# Reviewing an antibody Fv design against Pedobacter acyl carrier protein

The target is the acyl carrier protein from Pedobacter.

Target sequence: MNINQSEVLQIIATALECEPASLNLDSALGQHYNWDSFGHLSIMVALENKYNIEISEENIVKLQSVNDILNFISSQ

Starting antibody, heavy and light chains: VH: QVQLQESGPGLVKPSQTLSLSCTVSGGSINDFRDLWSWIRQYPGKGLEWIGYIMYFYPPNYNPSLKSRITISQHTSENQFSLKLNSVTVADTAVYYCARYYRVTPRPRGNVIWGQGTMVTVSS VL: QSVLTQPPSASGSPGQSVTISCTGTSSDVGLFNDVSWYQHHPGKAPKLIISENGKRASGVPDRFSGSKSGNTASLTVSGLQAEDEAEYYCSSLGEDRQFVFGGGTKLTVL

The predicted pose of the binder on its target:
Amino acid sequence: MNINQSEVLQIIATALECEPASLNLDSALGQHYNWDSFGHLSIMVALENKYNIEISEENIVKLQSVNDILNFISSQ
Amino acid sequence: QVQLQESGPGLVKPSQTLSLSCTVSGGSINDFRDLWSWIRQYPGKGLEWIGYIMYFYPPNYNPSLKSRITISQHTSENQFSLKLNSVTVADTAVYYCARYYRVTPRPRGNVIWGQGTMVTVSS
Amino acid sequence: QSVLTQPPSASGSPGQSVTISCTGTSSDVGLFNDVSWYQHHPGKAPKLIISENGKRASGVPDRFSGSKSGNTASLTVSGLQAEDEAEYYCSSLGEDRQFVFGGGTKLTVL
């Protein structure tokens, strides 16, 4: 799947209820404002809706940063 | 349709532990999109949120009750539970379990309530 | 813990409109804190009537409407009917991902 980095950042920002400009590739669970366990599941719901990515224990653990999410989407 | 049913004792003595279960039917408690919640209504007062649990993650508790509560999932019974330690008369209330279902990434969604169970704390 | 502020009571005659307010902090009723409204008849479970500030739940009549402006949400019941007599609660997912409720409004139909 070809990805648009700005699209992914916007999806994450909407799920976290934060400004897209506050995010970067290193933004991650526990290391960014509103990116707690609740926010992480909000991101996973958004990724399932947009990219049909399964919400599973494996993916929750694997997809912890913006960079992780981008790499996963591009490898699909 | 998802339905929720509370069960547990109606009368608990002061200083004991209140234990309640919520049985979920018509859906799975293992759904990552759900917040499985406990709420109570104290006589003469409004609703008070107690806490919720998400599948895979530790519960989130009302800070005023946090030292006394434990919320757990019991996957094999499709249930979740509330334990409230060291109860007093002030814990007398109708206790509800509820499901907060997220169909979108924002923290909102449909809420389904159980019918409620009256718990009286009295000696 | 923060509580959303509602008037303790409201009243109206059949056919009139009544508006119930729900005010909180910017962390509880702000831009990103959608407000839900529940109708509670004694002896029954609370029933979701409005979500997302103004979205009617399935089966809820058009005479129920909701809105939010600033840090105040409003529930309006138009064309008031006897069965609308109930307690009404607002709620949101507020600061630290904690649910908050209003104190409740007892709506009396005169």
């Amino acid at each position: 799947m070809n990805i648009n980095q700005s699209e992914v950042l916007q999806i994450i920002a909407t799920a976290l209820e934060c400004e897209p400009a506050s995010l970067n590739l290193d933004s991650a669970l526990g290391q960014h404002y509103n990116w707690d366990s609740f926010g992480h599941l909000s991101i996973m719901v958004a990724l399932e809706n947009k990219y049909n990515i399964e919400i599973s224990e494996e993916n929750i653990v694997k997809l912890q940063s913006v960079n992780d999410i981008l790499n996963f989407i591009s490898s699909q | 349709q998802v339905q929720l049913q509370e069960s547990g004792p109606g009368l608990v003595k002061p200083s004991q532990t209140l234990s309640l279960s919520c049985t979920v039917s018509g859906g799975s408690i293992n759904d990552f999109r759900d917040l499985w919640s406990w709420i109570r209504q104290y006589p003469g007062k409004g609703l008070e949120w107690i806490g919720y649990i998400m599948y895979f993650y530790p519960p989130n508790y009302n800070p005023s009750l946090k030292s006394r509560i434990t919320i757990s999932q019991h996957t094999s019974e499709n249930q979740f539970s509330l334990k409230l330690n060291s109860v007093t008369v002030a814990d007398t209330a109708v206790y509800y379990c509820a499901r907060y279902y997220r169909v979108t990434p924002r923290p909102r969604g449909n809420v389904i309530w159980g019918q409620g169970t009256m718990v009286t704390v009295s000696s | 813990q923060s509580v959303l502020t509602q008037p303790p009571s409201a009243s109206g005659s059949p056919g009139q409109s009544v508006t119930i307010s729900c005010t909180g902090t910017s962390s509880d009723v702000g831009l990103f804190n959608d407000v839900s409204w529940y109708q509670h008849h004694p002896g029954k479970a609370p029933k979701l009537i409005i979500s997302e500030n103004g979205k009617r739940a399935s089966g809820v009549p058009d005479r129920f409407s909701g809105s939010k402006s600033g840090n105040t949400a409003s529930l309006t019941v138009s064309g008031l009917q006897a069965e609308d007599e109930a307690e009404y609660y607002c709620s949101s997912l507020g600061e630290d991902r904690q649910f908050v409720f209003g104190g409740g409004t007892k709506l009396t139909v005169l």

The structures are computed models, and every effect on binding reported here comes from a computational interface score, not an experiment.

## Step 1: heavy-chain F to H at position 56, R to L at position 102

Incorporating F to H at position 56 and R to L at position 102 of the heavy chain was predicted to reduce affinity sharply, so the start remained the running best. Positions are counted sequentially along each chain. F56 had packed on target E57, I60 and V61, while R102 had packed on L41 and hydrogen-bonded to S42. With both mutations, the model no longer settled on a reliable binding arrangement. Losing a large hydrophobic ring and a charged, hydrogen-bonding side chain together may explain this, but the step cannot divide the blame.

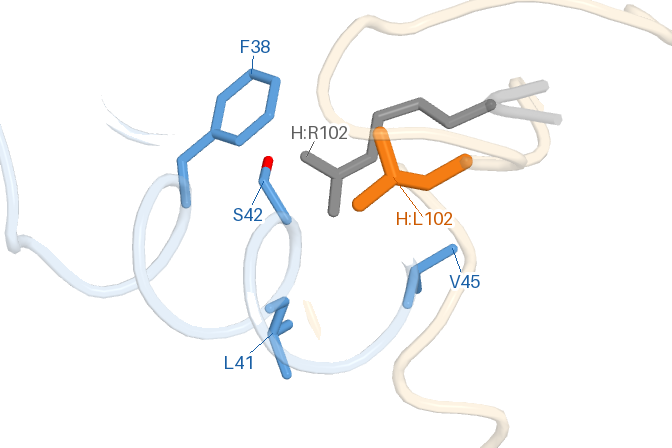
Heavy-chain R102L, old side chain gray and new one orange, with target F38, L41, S42 and V45 in blue. Dashes in these pictures mark polar contacts in a single prediction; the description keeps to bonds found in a majority of the models.

## Step 2: heavy-chain Y to N at position 52, R to A at position 106

Entry for heavy-chain Y to N at position 52 and R to A at position 106; relative to the running best, predicted binding deteriorated greatly, and neither mutation was kept. Y52 had packed on target F38, and R106 had only grazed E17. The altered pair gave no dependable docked model. Asparagine is smaller and more polar than tyrosine, which probably suits F38 less well, though the two changes were not separated.

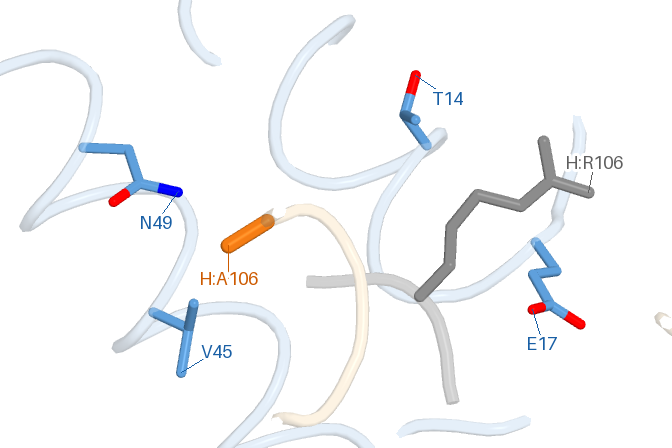
Heavy-chain R106A, laid onto the earlier design's pose, near target T14, E17, V45 and N49.

## Step 3: light-chain R to H at position 97

Binding verdict, R to H at position 97 in the binder's light chain: predicted improved. This mutation was carried forward into a new running best. R97 had formed a salt bridge with target D36, hydrogen-bonded to the backbone of N34 and packed on F38. H97 packed on N34 and F38 and kept a hydrogen bond to D36. Histidine's compact aromatic ring, still able to hydrogen-bond, may suit this mixed polar and aromatic patch better than a long, charged chain.

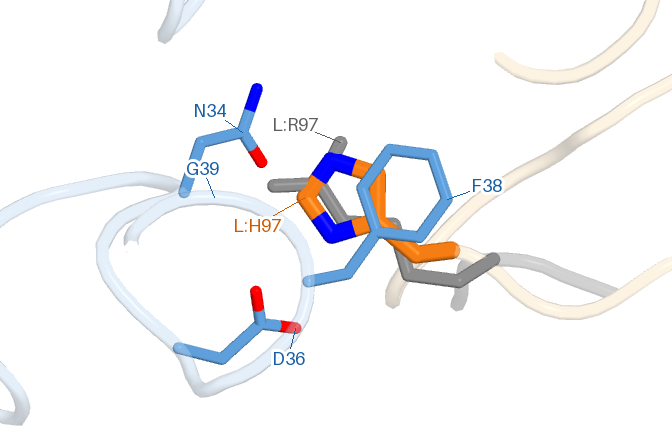
Light-chain R97H beside target N34, D36, F38 and G39.

## Step 4: heavy-chain F to G at position 56, R to F at position 102

Incorporating heavy-chain F to G at position 56 and R to F at position 102 was predicted to reduce affinity by a large margin; the running best stood. There, R102 hydrogen-bonded to S42 and to the backbone of F38 while packing on F38 and L41. F102 packed on F38, L41, S42 and V45 but made no hydrogen bond. G56, with no side chain to offer, lost steady contact with the target, and P105 no longer packed on S42 and A46. The likely cost was F56's hydrophobic bulk, R102's polar contacts, or both.

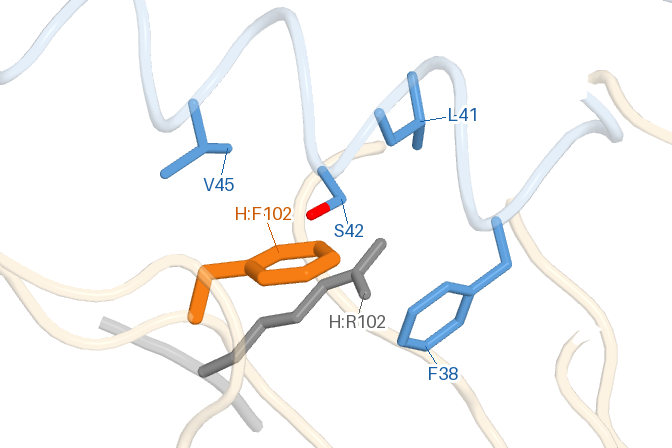
Heavy-chain R102F with target F38, L41, S42 and V45.

## Step 5: heavy-chain R to M at position 102, light-chain H to R at position 97

Entry for heavy-chain R to M at position 102 and light-chain H to R at position 97; relative to the running best, predicted binding deteriorated, and both mutations were dropped. M102 still packed on target F38, L41 and S42, but the hydrogen bonds of R102 were gone. R97 regained a salt bridge with D36 while packing on N34 and F38. Methionine cannot replace arginine's charge, a plausible part of the loss, and the return to R97 may have added to it.

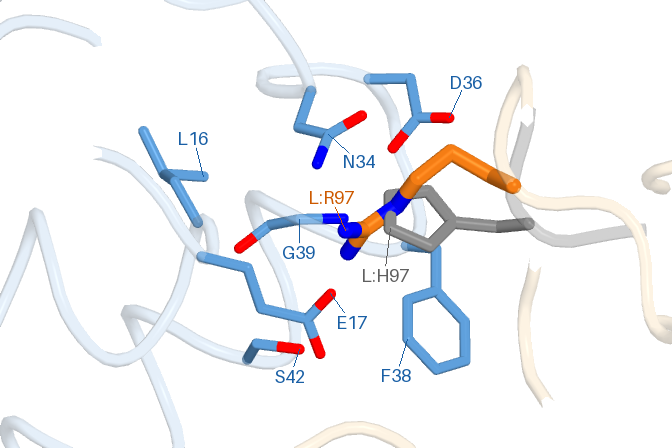
Light-chain H97R near target L16, E17, N34, D36, F38, G39 and S42.

## Step 6: heavy-chain Y to A at position 52

Binding verdict, Y to A at position 52 in the binder's heavy chain: predicted much worse. The running best was unchanged. Y52 had made only marginal contact with target F38, yet the alanine version yielded no trustworthy complex. The recorded contacts do not account for so large an effect. One inference is that the tyrosine's bulk matters beyond what it touches on the target.

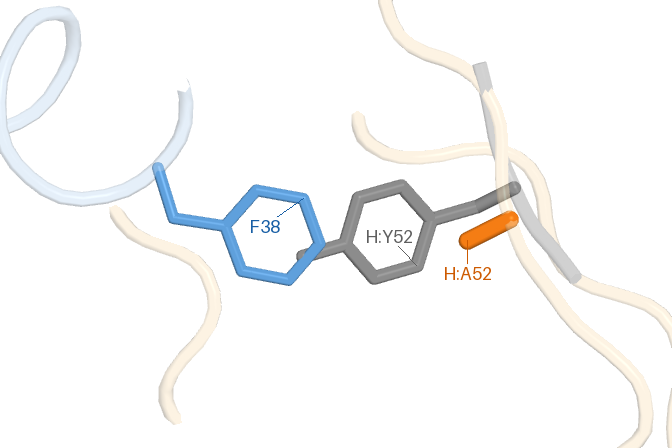
Heavy-chain Y52A and target F38.

## Step 7: heavy-chain F to W at position 32

Incorporating F to W at position 32 of the heavy chain was predicted to leave affinity about the same, and the mutation was not adopted. F32 had packed on target I55, S56, E57 and I60. The larger W32 kept I60 but otherwise moved to L41, M44, V45 and E48. Elsewhere, Y55 lost its hydrogen bond to E57, while R102 gained packing on V45. The new hydrophobic contacts may have offset the lost ones.

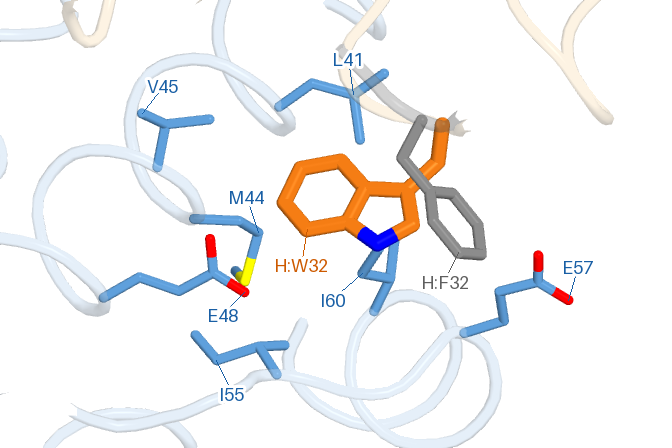
Heavy-chain F32W among target L41, M44, V45, E48, I55, E57 and I60.

## Step 8: heavy-chain R to N at position 102, R to G at position 106

Entry for heavy-chain R to N at position 102 and R to G at position 106; relative to the running best, predicted binding persisted nearly unchanged, and the mutations were left out. N102 held no steady contact with the target, and G106 gave up a salt bridge with E17. P105 also lost its contacts with S42, but V103 and T104 newly packed on F38, and T104 reached L41. These replacements may have compensated, so the result does not show that either arginine is idle.

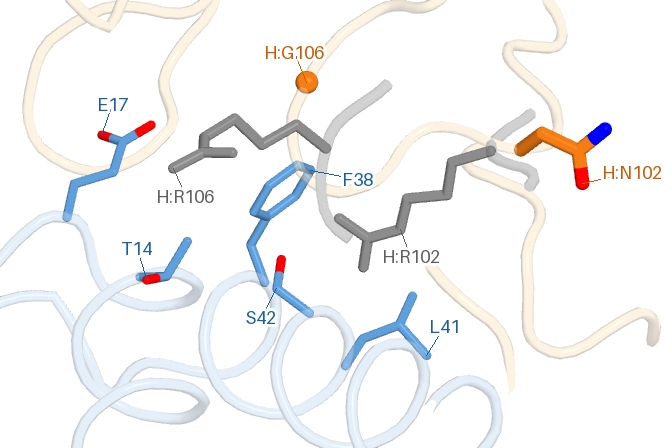
Heavy-chain R102N and R106G with target T14, E17, F38, L41 and S42.

## Step 9: heavy-chain L to I at position 35, R to L at position 106

Binding verdict, L to I at position 35 and R to L at position 106 in the binder's heavy chain: predicted improved. Both mutations were carried forward into the new running best. I35 packed on target F38, just as L35 had. L106 still packed on E17 but gave up R106's salt bridge. Y52 gained packing on F38, and R102 gained it on S42 and V45. The better-packed surroundings may have outweighed the lost charge pair, but credit belongs to the pair of mutations, not to either alone.

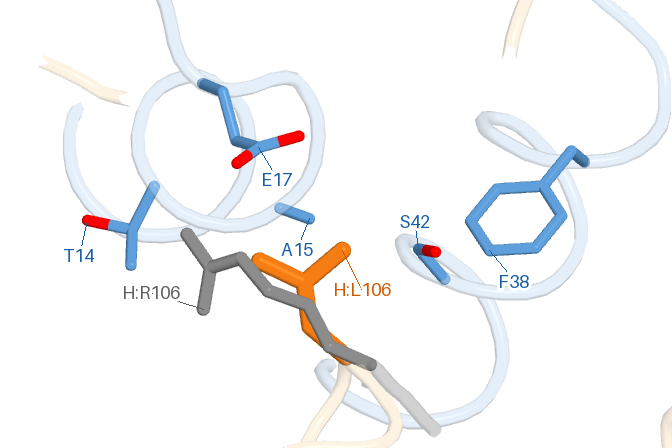
Heavy-chain R106L near target T14, A15, E17, F38 and S42.

## Step 10: heavy-chain Y to R at position 57, P to T at position 107

Incorporating heavy-chain Y to R at position 57 and P to T at position 107 was predicted to reduce affinity severely, and the running best was retained. Y57 had packed on target S37 and L41, and P107 on F38. With both replaced, no credible bound model emerged. Putting a charge where an aromatic ring met L41 is a likely problem, although the threonine may have contributed.

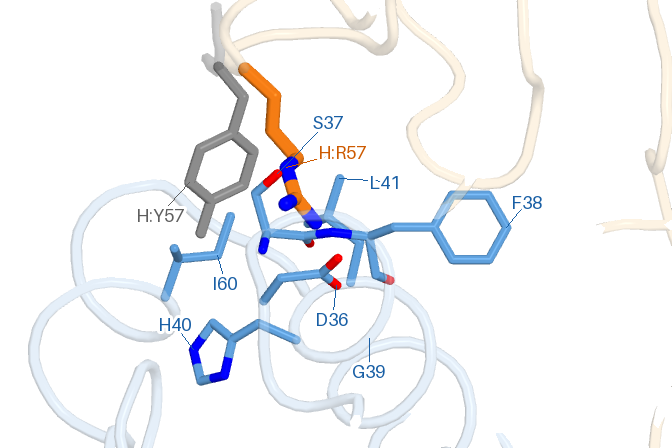
Heavy-chain Y57R, laid onto the earlier design's pose, near target D36, S37, F38, G39, H40, L41 and I60.

## Step 11: heavy-chain R to W at position 33, V to T at position 103

Entry for heavy-chain R to W at position 33 and V to T at position 103; relative to the running best, predicted binding deteriorated drastically, so neither was kept. R33 had formed a salt bridge with target E48, hydrogen-bonded to N49 and packed on V45. V103 had used its backbone to hydrogen-bond to N49. The double mutant lacked a convincing pose. Tryptophan is neutral and cannot pair with E48's charge, a probable but unisolated cause.

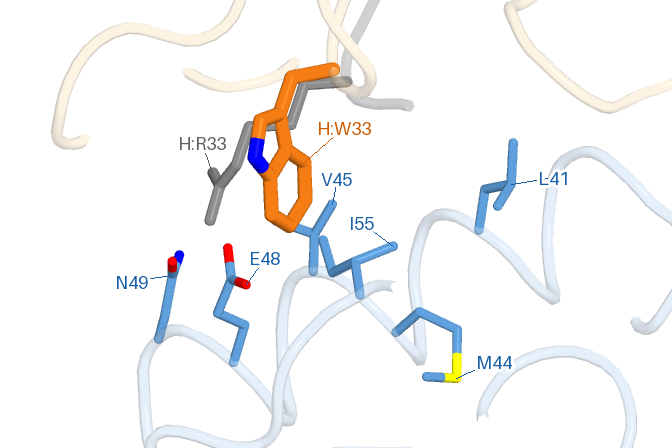
Heavy-chain R33W, laid onto the earlier design's pose, with target L41, M44, V45, E48, N49 and I55.

## Step 12: light-chain D to P at position 96

Binding verdict, D to P at position 96 in the binder's light chain: predicted steady, with little to separate it from the running best, which was kept. D96 had made only glancing contact with target D36, and P96 merely grazed N34 and D36. Neighboring light-chain E95 gained a hydrogen bond and packing with target Y33. With so little contact at position 96 before or after, a small effect is unsurprising.

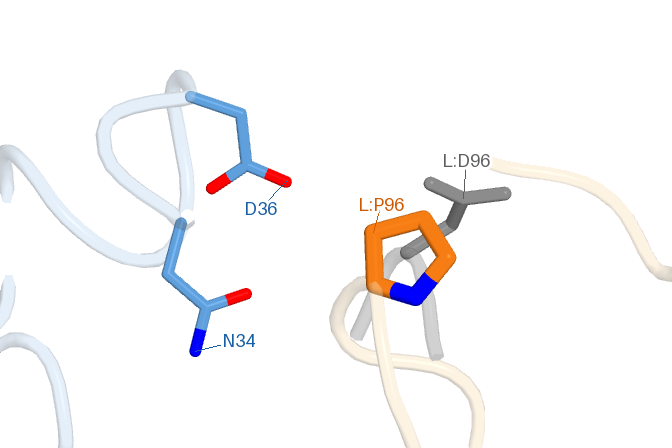
Light-chain D96P near target N34 and D36.

## Step 13: heavy-chain F to S at position 56

Incorporating F to S at position 56 of the heavy chain was predicted to reduce affinity greatly, and the running best stayed in place. F56 had packed on target E57, I60 and V61; S56 made no lasting contact. F32 also shifted from I55 and S56 toward L41, and R33 lost its hydrogen bond to N49. Here the mutation stood alone: small, polar serine probably could not fill the hydrophobic role of phenylalanine.

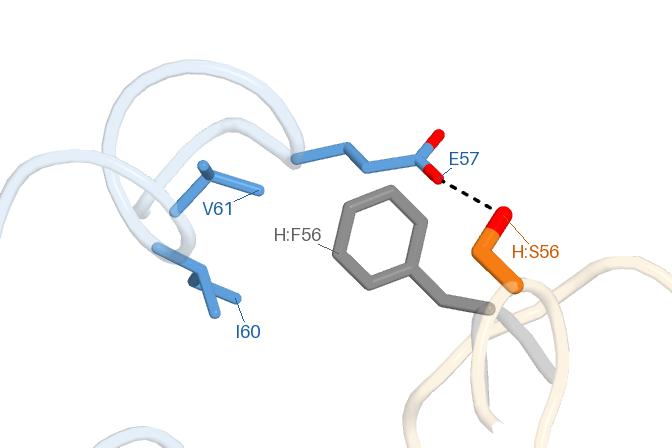
Heavy-chain F56S near target E57, I60 and V61.

## Step 14: heavy-chain Y to L at position 57, R to K at position 102

Entry for heavy-chain Y to L at position 57 and R to K at position 102; relative to the running best, predicted binding deteriorated markedly, and both mutations were rejected. L57 kept target S37 but exchanged L41 for I60. K102 retained its hydrogen bond to S42 and packing on F38, L41 and S42, but lost the hydrogen bond to F38's backbone and the contact with V45. R33 lost contacts as well. Preserving positive charge at 102 did not rescue the pair, perhaps because leucine lacks tyrosine's aromatic ring.

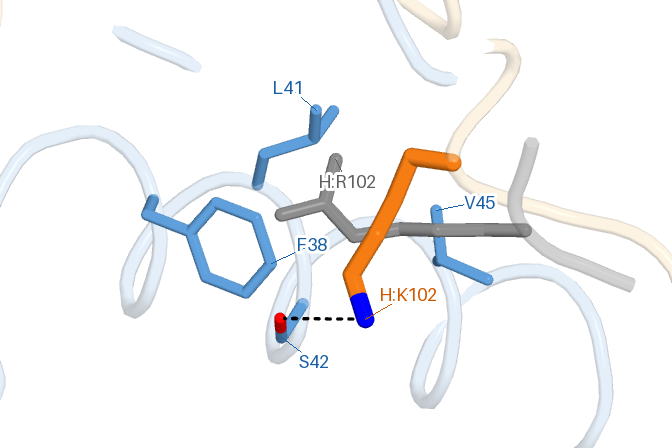
Heavy-chain R102K with target F38, L41, S42 and V45.

## Step 15: heavy-chain Y to D at position 55

Binding verdict, Y to D at position 55 in the binder's heavy chain: predicted far worse. The running best was not replaced. Y55 had hydrogen-bonded to target E57. D55 instead placed a negative charge close to that negatively charged residue, so repulsion is the likely reason. F32 and R33 also lost some of their earlier contacts.

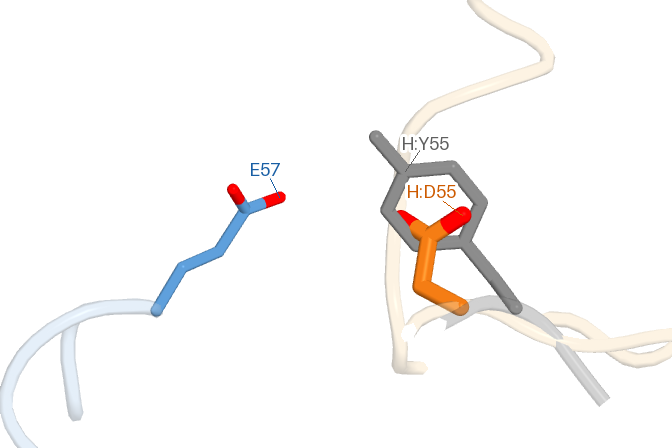
Heavy-chain Y55D and target E57.

## Step 16: heavy-chain R to Y at position 102

Incorporating R to Y at position 102 of the heavy chain was predicted to reduce affinity, and the mutation was set aside. Y102 packed on target L41, S42 and V45 and hydrogen-bonded to S42, including its backbone. It lost R102's contacts with F38, while V103 and P105 lost their backbone hydrogen bonds to N49 and S42. Tyrosine supplied polarity and an aromatic ring but no positive charge, which may have left it a partial substitute.

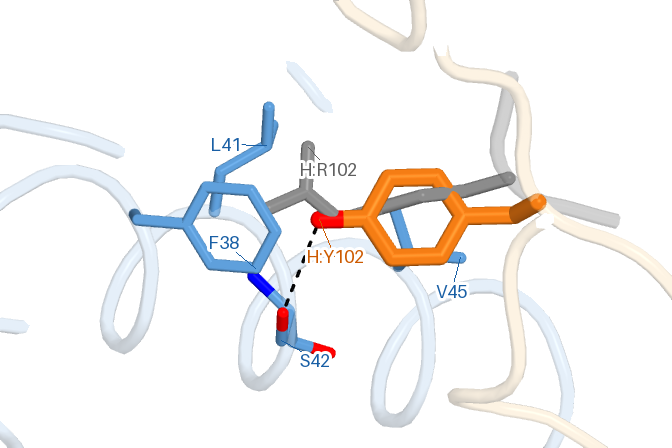
Heavy-chain R102Y with target F38, L41, S42 and V45.

## Step 17: heavy-chain F to Q at position 56, Y to L at position 57

Entry for heavy-chain F to Q at position 56 and Y to L at position 57; relative to the running best, predicted binding deteriorated heavily, and the running best held. Q56 scarcely reached target V61, whereas F56 had packed on E57, I60 and V61. L57 kept S37 and L41 and added H40. Because position 57 still made contact, polar glutamine's poor fit at a hydrophobic site is a reasonable suspect, though not an isolated one.

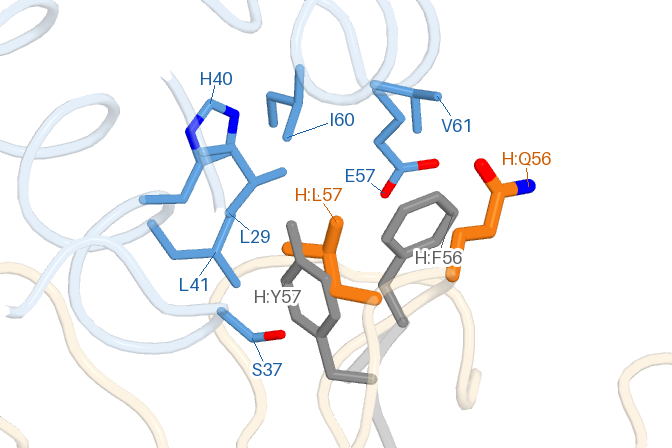
Heavy-chain F56Q and Y57L among target L29, S37, H40, L41, E57, I60 and V61.

## Step 18: heavy-chain Y to V at position 57, L to Y at position 106

Binding verdict, Y to V at position 57 and L to Y at position 106 in the binder's heavy chain: predicted much worse. Neither mutation was carried forward. V57 still packed on target S37 and L41, but Y106 lost L106's steady contact with E17. F32 moved away from I55 and S56, and R33 lost its hydrogen bond to N49. Valine's smaller, nonaromatic side chain may have weakened the site, but the change at 106 clouds that reading.

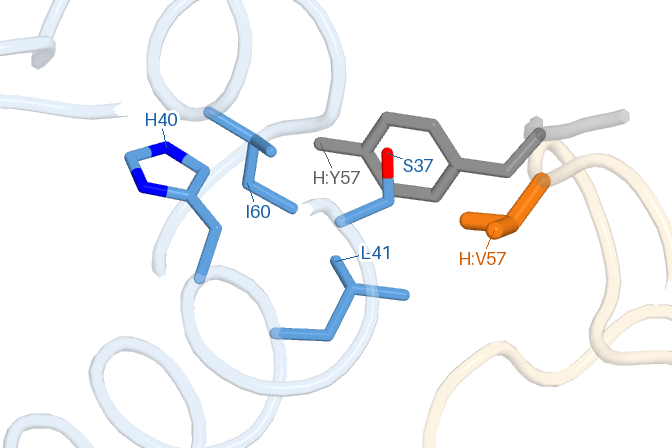
Heavy-chain Y57V with target S37, H40, L41 and I60.

## The final design

The last running best combined light-chain R97H with heavy-chain L35I and R106L. It was predicted to bind far better than the start.

Final antibody, heavy and light chains: VH: QVQLQESGPGLVKPSQTLSLSCTVSGGSINDFRDIWSWIRQYPGKGLEWIGYIMYFYPPNYNPSLKSRITISQHTSENQFSLKLNSVTVADTAVYYCARYYRVTPLPRGNVIWGQGTMVTVSS VL: QSVLTQPPSASGSPGQSVTISCTGTSSDVGLFNDVSWYQHHPGKAPKLIISENGKRASGVPDRFSGSKSGNTASLTVSGLQAEDEAEYYCSSLGEDHQFVFGGGTKLTVL

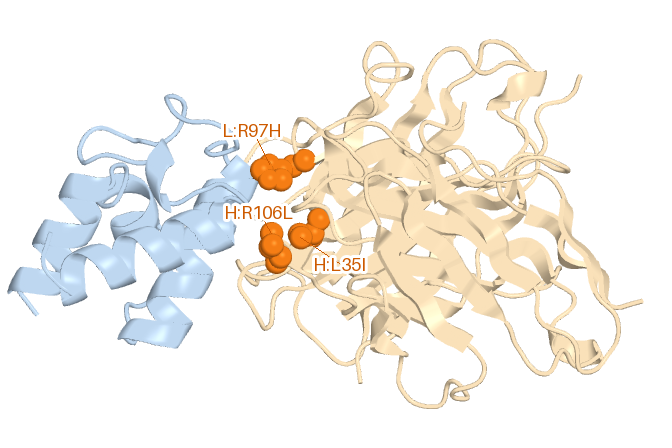
The whole final complex, target pale blue and binder pale orange, with the side chains that differ from the start as orange spheres.

## What this target wants from a binder

The predictions favor a large hydrophobic side chain at heavy-chain 56, against target E57, I60 and V61. Serine alone was costly there, and histidine, glycine and glutamine all appeared in poorly ranked pairs. Aromatic residues also look valuable at heavy-chain 52 and 57, near F38, S37 and L41. Alanine alone failed at 52; at 57 the evidence comes only from paired mutations. Position 32 seems more tolerant, accepting phenylalanine or tryptophan.

Polar contacts matter at the edges. Heavy-chain 55 should avoid negative charge beside target E57; tyrosine served there. Keeping R33 opposite E48 is sensible, though its replacement was tested only alongside another mutation. R102 is the favored choice near F38 and S42: tyrosine alone was worse, and most other substitutions came in losing pairs. Asparagine, paired with R106G, was the near-neutral exception.

In the light chain, histidine at 97 is favored over arginine beside N34, D36 and F38, while position 96 appears to matter little. Isoleucine at heavy-chain 35 and leucine at 106 are worth keeping together, since their separate contributions remain unknown. The broad warning is to avoid small or polar replacements at the hydrophobic center, and not to assume that a mutation which preserves some contacts will preserve predicted binding.